# An antibody Fv against the copper chaperone CopZ

The target is the copper chaperone CopZ from Mucilaginibacter, or possibly one domain of it.

Target sequence: MNTQVEIFKTDVVQECEAATLIRLLSQHLPHCRINFDLEDCDRILRIESAQQAINLPQVIHIMNRQGYACTLLT

Starting Fv, each chain numbered sequentially: VH: EVQLQQSGTVLARPGASVKMSCEASGYTDTNYWFHWLKKRPGQGLEWIGTIYLRNGATSYNQRFKGKAKLTAVTSTSTAYMELSSLTNEDSAVYYCTRGGPEVPDGIIFAYWGQGTTLTVSS VL: DIQMTQTTSSLSASLGDRVTISCRASQDVKGDVTWYQQKPDGTVKLLIYYADKLESGVPSRFSGSGSGTDYSLTISNLEQEDVANYFCQQTLSLPLTFGGGTKLEIK

All structures here are computed, and changes in binding are judged by a prediction model's score for the interface, without laboratory measurement.

## Contacts around His61 and Arg65

The first design puts alanine in place of H:Tyr52, serine in place of H:Arg54, threonine in place of H:Ile108 and glutamine in place of L:Asp32 (H: and L: mark the binder's heavy and light chains; unprefixed residues are the target's). H:Tyr52 packs against Leu72, H:Arg54 hydrogen-bonds to the Leu72 and Leu73 backbone, and H:Ile108 has no stable contact. L:Asp32 hydrogen-bonds to His61 and forms a salt bridge with Arg65. The design is far inferior by the score and cannot be placed reliably on the target. Losing the charge pair and both anchors near Leu72 is a plausible cause.

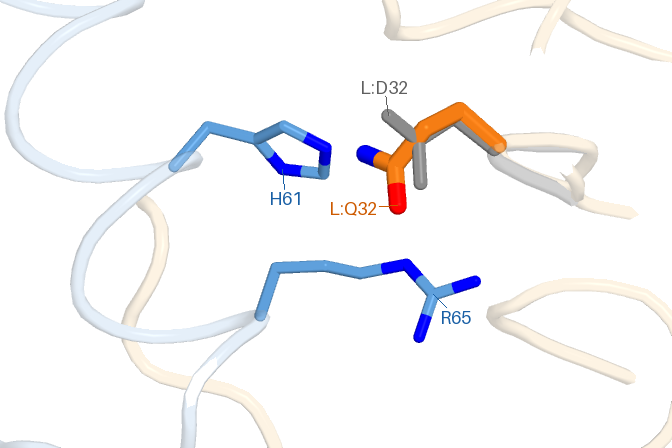
Glutamine (orange, new) in place of L:Asp32 (gray, old), overlaid on the earlier pose beside the target's His61 and Arg65 (blue). In every panel, a dashed line is a polar contact in that particular model; the text goes by what most predictions agree on, which may be fewer bonds.

Again from the start, tryptophan goes in place of H:Thr50, threonine in place of H:Ile107 and alanine in place of L:Tyr50. The originals respectively graze Pro57, pack against His61 and lie against Arg65. By the score the result is much inferior, with no dependable pose. The smaller side chains may uncover the target's helix, while tryptophan may crowd Pro57.

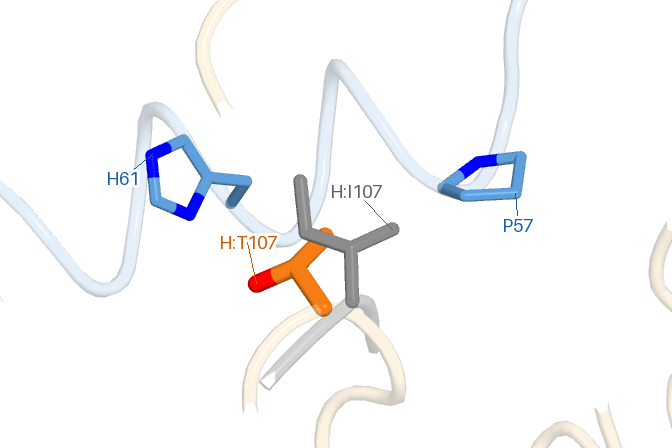
Threonine in place of H:Ile107, overlaid on the earlier pose with Pro57 and His61.

Another design has serine in place of both L:Asp32 and L:Tyr50, the side chains that meet Arg65, and lysine in place of L:Leu94, which rests on Asn55. It too is far inferior, and its placement is uncertain. Serine offers arginine neither a countercharge nor a broad face to lie against, which may explain the loss.

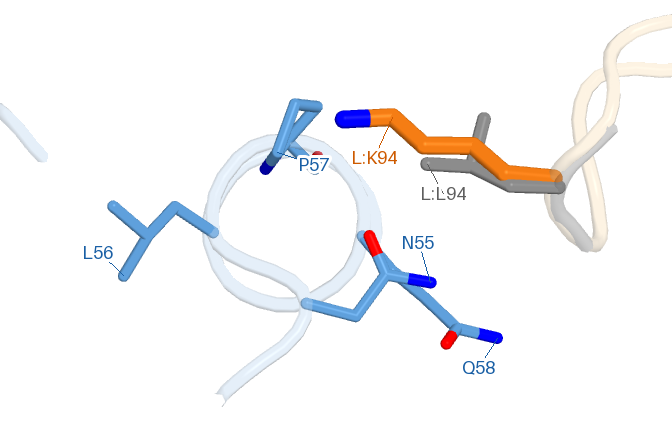
Lysine in place of L:Leu94, overlaid on the earlier pose with Asn55, Leu56, Pro57 and Gln58.

Next come glutamine in place of H:Pro104, leucine in place of L:Tyr50 and asparagine in place of L:Leu92. The tyrosine packs on Arg65, whereas the proline only brushes Asn64, and the leucine His28 and Gln58. The score rates this design inferior, and no clear pose emerges. Leucine may be a poor substitute for tyrosine beside the flat, charged end of arginine, though the other edits could contribute.

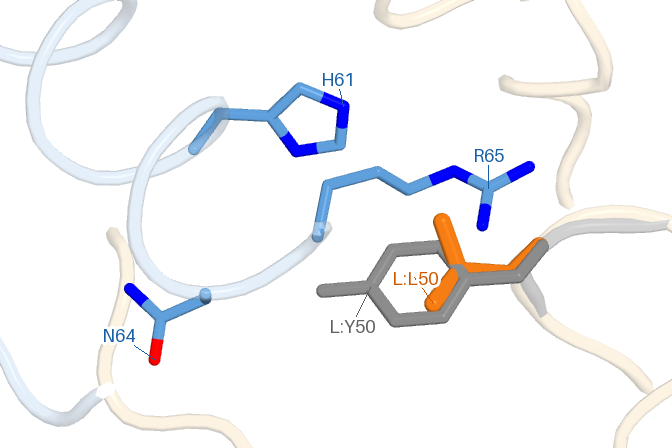
Leucine in place of L:Tyr50, overlaid on the earlier pose with His61, Asn64 and Arg65.

The fifth design carries proline in place of H:Arg54, phenylalanine in place of L:Gly31, arginine in place of L:Thr91 and glutamine in place of the lightly engaged L:Leu92. H:Arg54 bonds to the target's backbone, while L:Gly31 and L:Thr91 bond through their own backbones to Arg65 and His61. The outcome is far inferior, without a trustworthy pose, so the start remains the best design so far. Proline cannot donate arginine's hydrogen bonds, and bulky light-chain side chains may prevent the backbone's close approach.

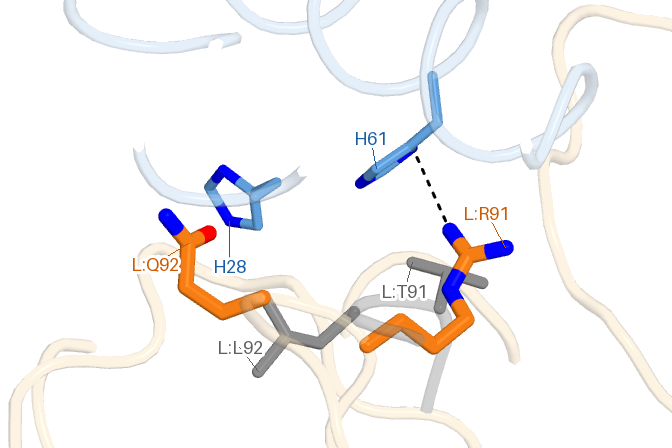
Glutamine in place of L:Leu92 and arginine in place of L:Thr91, with His28 and His61.

## The surface around Pro57 and Gln58

Isoleucine now goes in place of H:Tyr52, and leucine in place of both H:Ile107 and L:Lys30. The old residues respectively pack on Leu72, pack on His61 and make a backbone hydrogen bond to Arg65. This design is superior by the score, and all three edits are carried forward. H:Ile52 packs on Leu56 and Pro57, H:Leu107 reaches Pro57 and Gln58 as well as His61, and L:Leu30 keeps the backbone bond. Elsewhere, H:His35 meets Pro57, and H:Thr50 and H:Ser59 bond to Asn55. H:Trp33 loses Leu56, and bonds to the Leu72 and Thr74 backbone disappear. Fuller nonpolar coverage of the start of the helix may outweigh those losses.

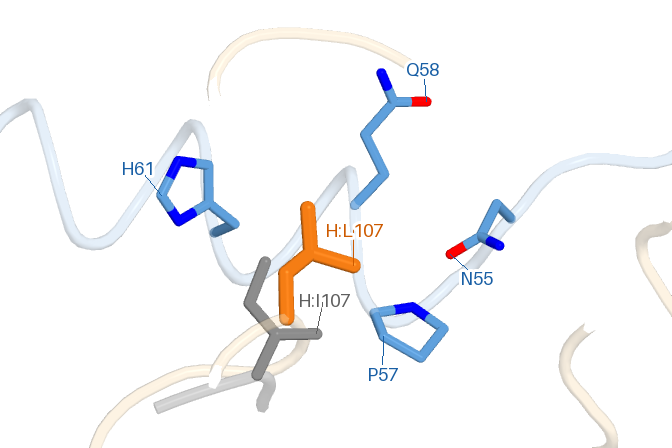
Leucine in place of H:Ile107, with Asn55, Pro57, Gln58 and His61.

On this background, a design puts leucine in place of H:Ile52, tyrosine in place of L:Leu92, asparagine in place of L:Ser93 and phenylalanine in place of L:Leu94. H:Ile52 lies on Leu56 and Pro57. Along the light chain's third binding loop, L:Leu92 grazes His28, L:Ser93 has no lasting contact, and L:Leu94 packs on Asn55 and Gln58. The combination proves superior and becomes the best design so far. The pose shifts: L:Phe94 packs on Pro57 and Gln58, while the other new residues touch only lightly. H:Trp33 regains Leu56, H:Arg54 regains Leu72, and H:Ser59 meets Pro57, as the recent contacts of H:His35 and the bonds to Asn55 vanish. Aromatic rings pack well against proline, which may help, although no edit is tested alone.

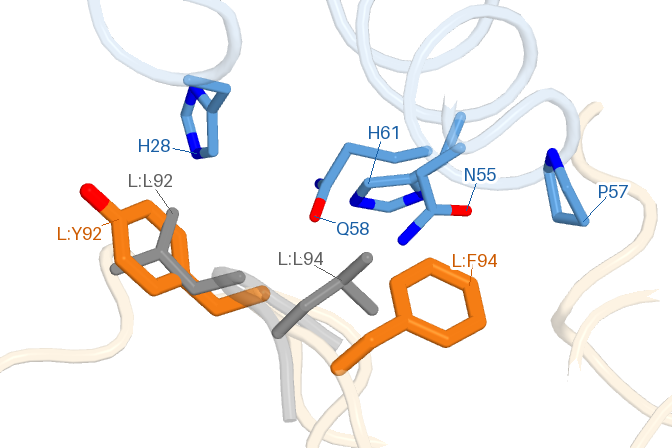
Phenylalanine in place of L:Leu94 and tyrosine in place of L:Leu92, with His28, Asn55, Pro57, Gln58 and His61.

## Asn64, Arg65 and the periphery

The following design has isoleucine in place of H:Leu52, tryptophan in place of H:Asp105, phenylalanine in place of L:Tyr50 and arginine in place of L:Tyr92. H:Asp105 hydrogen-bonds to His61 and packs against it and Asn64, and L:Tyr50 packs on Arg65. H:Leu52 skims Leu72, and L:Tyr92 skims His28, Gln58 and His61. The score finds the design far inferior, and its pose is unresolved. Since H:Ile52 was tolerated earlier, suspicion falls more on the others, particularly a large ring displacing a polar partner of His61.

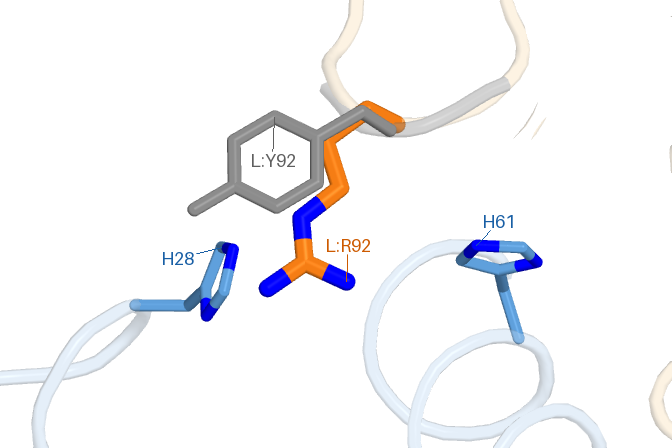
Arginine in place of L:Tyr92, overlaid on the earlier pose with His28 and His61.

Methionine is then tried in place of H:Phe34, aspartate in place of H:Glu102 and lysine in place of L:Leu30. Only L:Leu30 has a steady target contact, its backbone bond to Arg65. The result is superior by the score, and all three edits are retained. The restored lysine makes the same bond, and the other two still stay clear of the target. These contacts do not explain the gain, though an indirect effect on loop shape is possible.

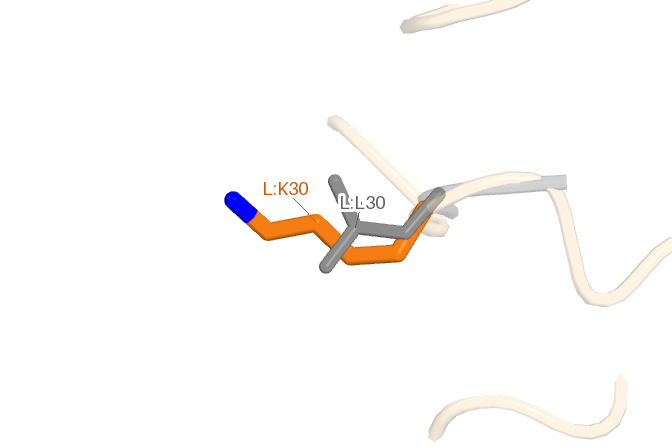
Lysine in place of L:Leu30, with no target residue near enough to be drawn.

From there, serine goes in place of H:Asp29, asparagine in place of H:Gly99 and glycine in place of H:Asp105. Of these, only H:Asp105 engages the target, at His61 and Asn64. This design comes out inferior. H:Gly105 merely brushes Asn64, and the other new residues make no stable contact. The missing bond to His61 is the likeliest reason, although changing two glycine positions could also reshape the loop.

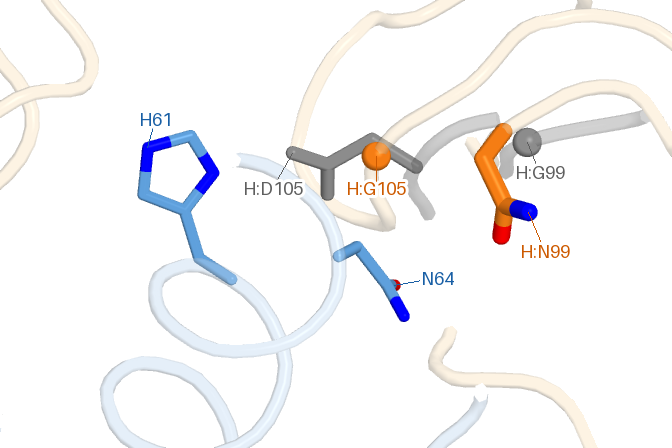
Glycine in place of H:Asp105 and asparagine in place of H:Gly99, with His61 and Asn64.

## The light-chain loop facing His28 and Asn55 to Gln58

One design combines threonine in place of H:Asn31, glutamine in place of L:Asn93 and leucine in place of L:Phe94. H:Asn31 grazes Thr71, L:Asn93 grazes His28 and Gln58, and L:Phe94 by now covers Asn55, Pro57 and Gln58. By the score it is far inferior to the best design so far. L:Leu94 keeps only Asn55, the light touches on Thr71 and His28 fade, and L:Tyr92 loses a backbone bond it had formed with Gln58. Leucine apparently covers too little of this patch in the present pose.

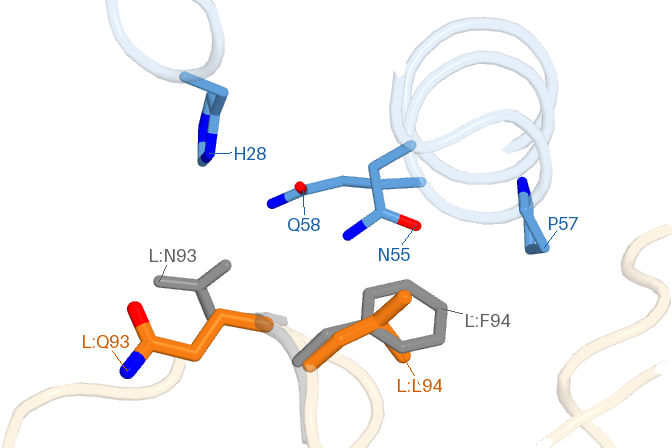
Leucine in place of L:Phe94 and glutamine in place of L:Asn93, with His28, Asn55, Pro57 and Gln58.

Another puts lysine in place of H:Arg54, glutamine in place of L:Tyr92 and tryptophan in place of L:Phe94. The arginine bonds to the Leu72 backbone, the tyrosine packs on His28 and bonds to Gln58, and the phenylalanine spans Asn55, Pro57 and Gln58. A much inferior score follows. L:Trp94 keeps all those partners, but H:Lys54 only skims Leu72, and L:Gln92 trades tyrosine's contacts for a hydrogen bond to His28. The lost bonds may be responsible, though tryptophan could also fit less well.

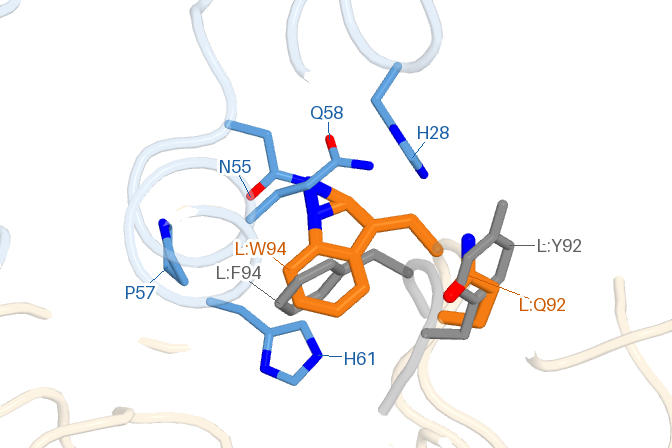
Tryptophan in place of L:Phe94 and glutamine in place of L:Tyr92, with His28, Asn55, Pro57, Gln58 and His61.

Tyrosine in place of H:Ser59 comes next, with arginine in place of H:Gly106 and lysine in place of L:Tyr92. The serine packs on Pro57, the glycine brushes Asn64, and L:Tyr92 engages His28 and Gln58. The score is essentially level, and the edits are not kept. H:Tyr59 packs on Asn55, while H:Arg106 packs on Ile60 and makes a backbone bond to Asn64. L:Lys92 only grazes Gln58 and His61, so heavy-chain gains may offset a light-chain loss.

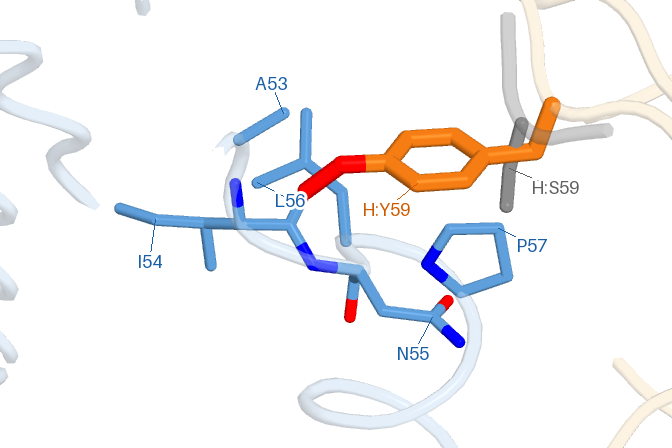
Tyrosine in place of H:Ser59, with the target's stretch from Ala53 to Pro57.

A further design has serine in place of H:Asn31, aspartate in place of H:Ser59 and proline in place of L:Asn93. H:Ser59 rests on Pro57, while the asparagines lightly touch Thr71 (heavy chain) and His28 and Gln58 (light chain). It is far inferior by the score. H:Asp59 bonds to Asn55 instead, and H:Ser31 and L:Pro93 have no steady contact. L:Tyr92 gains a bond to His28 but loses its backbone bond to Gln58, suggesting that proline distorts the loop.

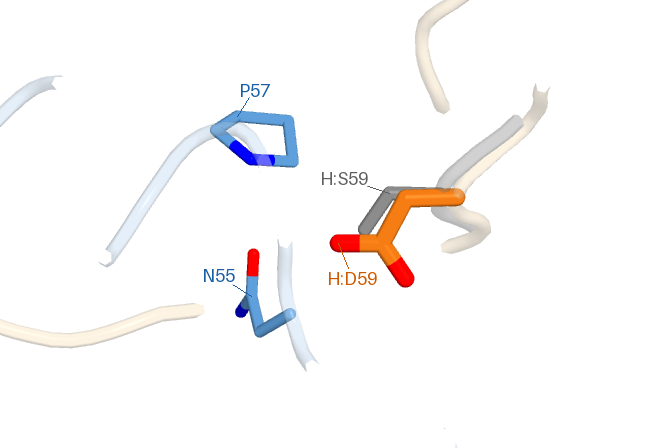
Aspartate in place of H:Ser59, with Asn55 and Pro57.

Valine in place of H:Pro104 is combined with arginine in place of L:Asn93 and glycine in place of L:Phe94. The proline is marginal at Asn64 and the asparagine at His28 and Gln58, whereas the phenylalanine packs on Asn55, Pro57 and Gln58. The score marks this design as far inferior. Valine and arginine remain marginal, the latter also reaching Gln27. L:Gly94 only brushes Gln58, and H:Ser59 leaves Pro57. Uncovering Pro57 from both chains probably accounts for much of the decline.

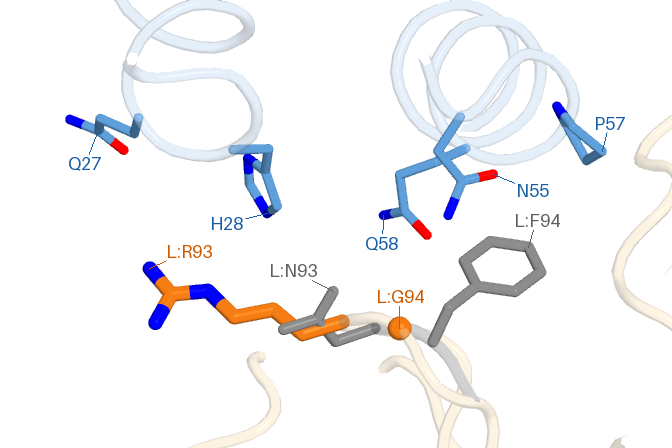
Glycine in place of L:Phe94 and arginine in place of L:Asn93, with Gln27, His28, Asn55, Pro57 and Gln58.

## What CopZ asks of a binder

The best design overall is the ninth, which is far superior to the start by the score and has a confidently predicted interface. It differs from the start at H:Met34, H:Leu52, H:Asp102, H:Leu107, L:Tyr92, L:Asn93 and L:Phe94.

Its sequence: VH: EVQLQQSGTVLARPGASVKMSCEASGYTDTNYWMHWLKKRPGQGLEWIGTILLRNGATSYNQRFKGKAKLTAVTSTSTAYMELSSLTNEDSAVYYCTRGGPDVPDGLIFAYWGQGTTLTVSS VL: DIQMTQTTSSLSASLGDRVTISCRASQDVKGDVTWYQQKPDGTVKLLIYYADKLESGVPSRFSGSGSGTDYSLTISNLEQEDVANYFCQQTYNFPLTFGGGTKLEIK

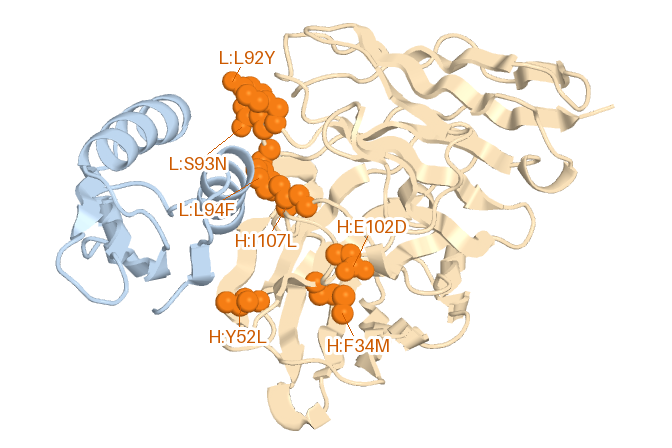
The whole final complex, with the target pale blue, the binder pale orange and side chains that differ from the start as orange spheres.

Because edits always came in groups, preferences at single positions are inferences. The predictions favor a binder that covers the target's helix from Leu56 to Arg65. Its nonpolar start suits aromatic rings: H:Trp33 on Leu56, Pro57 and Ile60, and L:Phe94 on Asn55, Pro57 and Gln58, with the small H:Ser59 alongside. His61 takes hydrogen bonds from H:Asp105, L:Asp32 and the L:Thr91 backbone, plus aliphatic packing from H:Leu107. Arg65 suits the negative charge of L:Asp32, the ring of L:Tyr50 and backbone bonds such as that from L:Lys30. At the edges, H:Arg54 bonds to the Leu72 backbone, and L:Tyr92 meets His28 and Gln58, though it appears replaceable when contacts are added elsewhere.

The predictions disfavor removing either contacting aspartate, replacing L:Tyr50, H:Arg54 or L:Asn93, shrinking L:Phe94, or adding bulk where the light-chain backbone approaches the helix. New hydrogen bonds to His28 or Asn55 are not expected to improve binding reliably when they come at the cost of existing packing.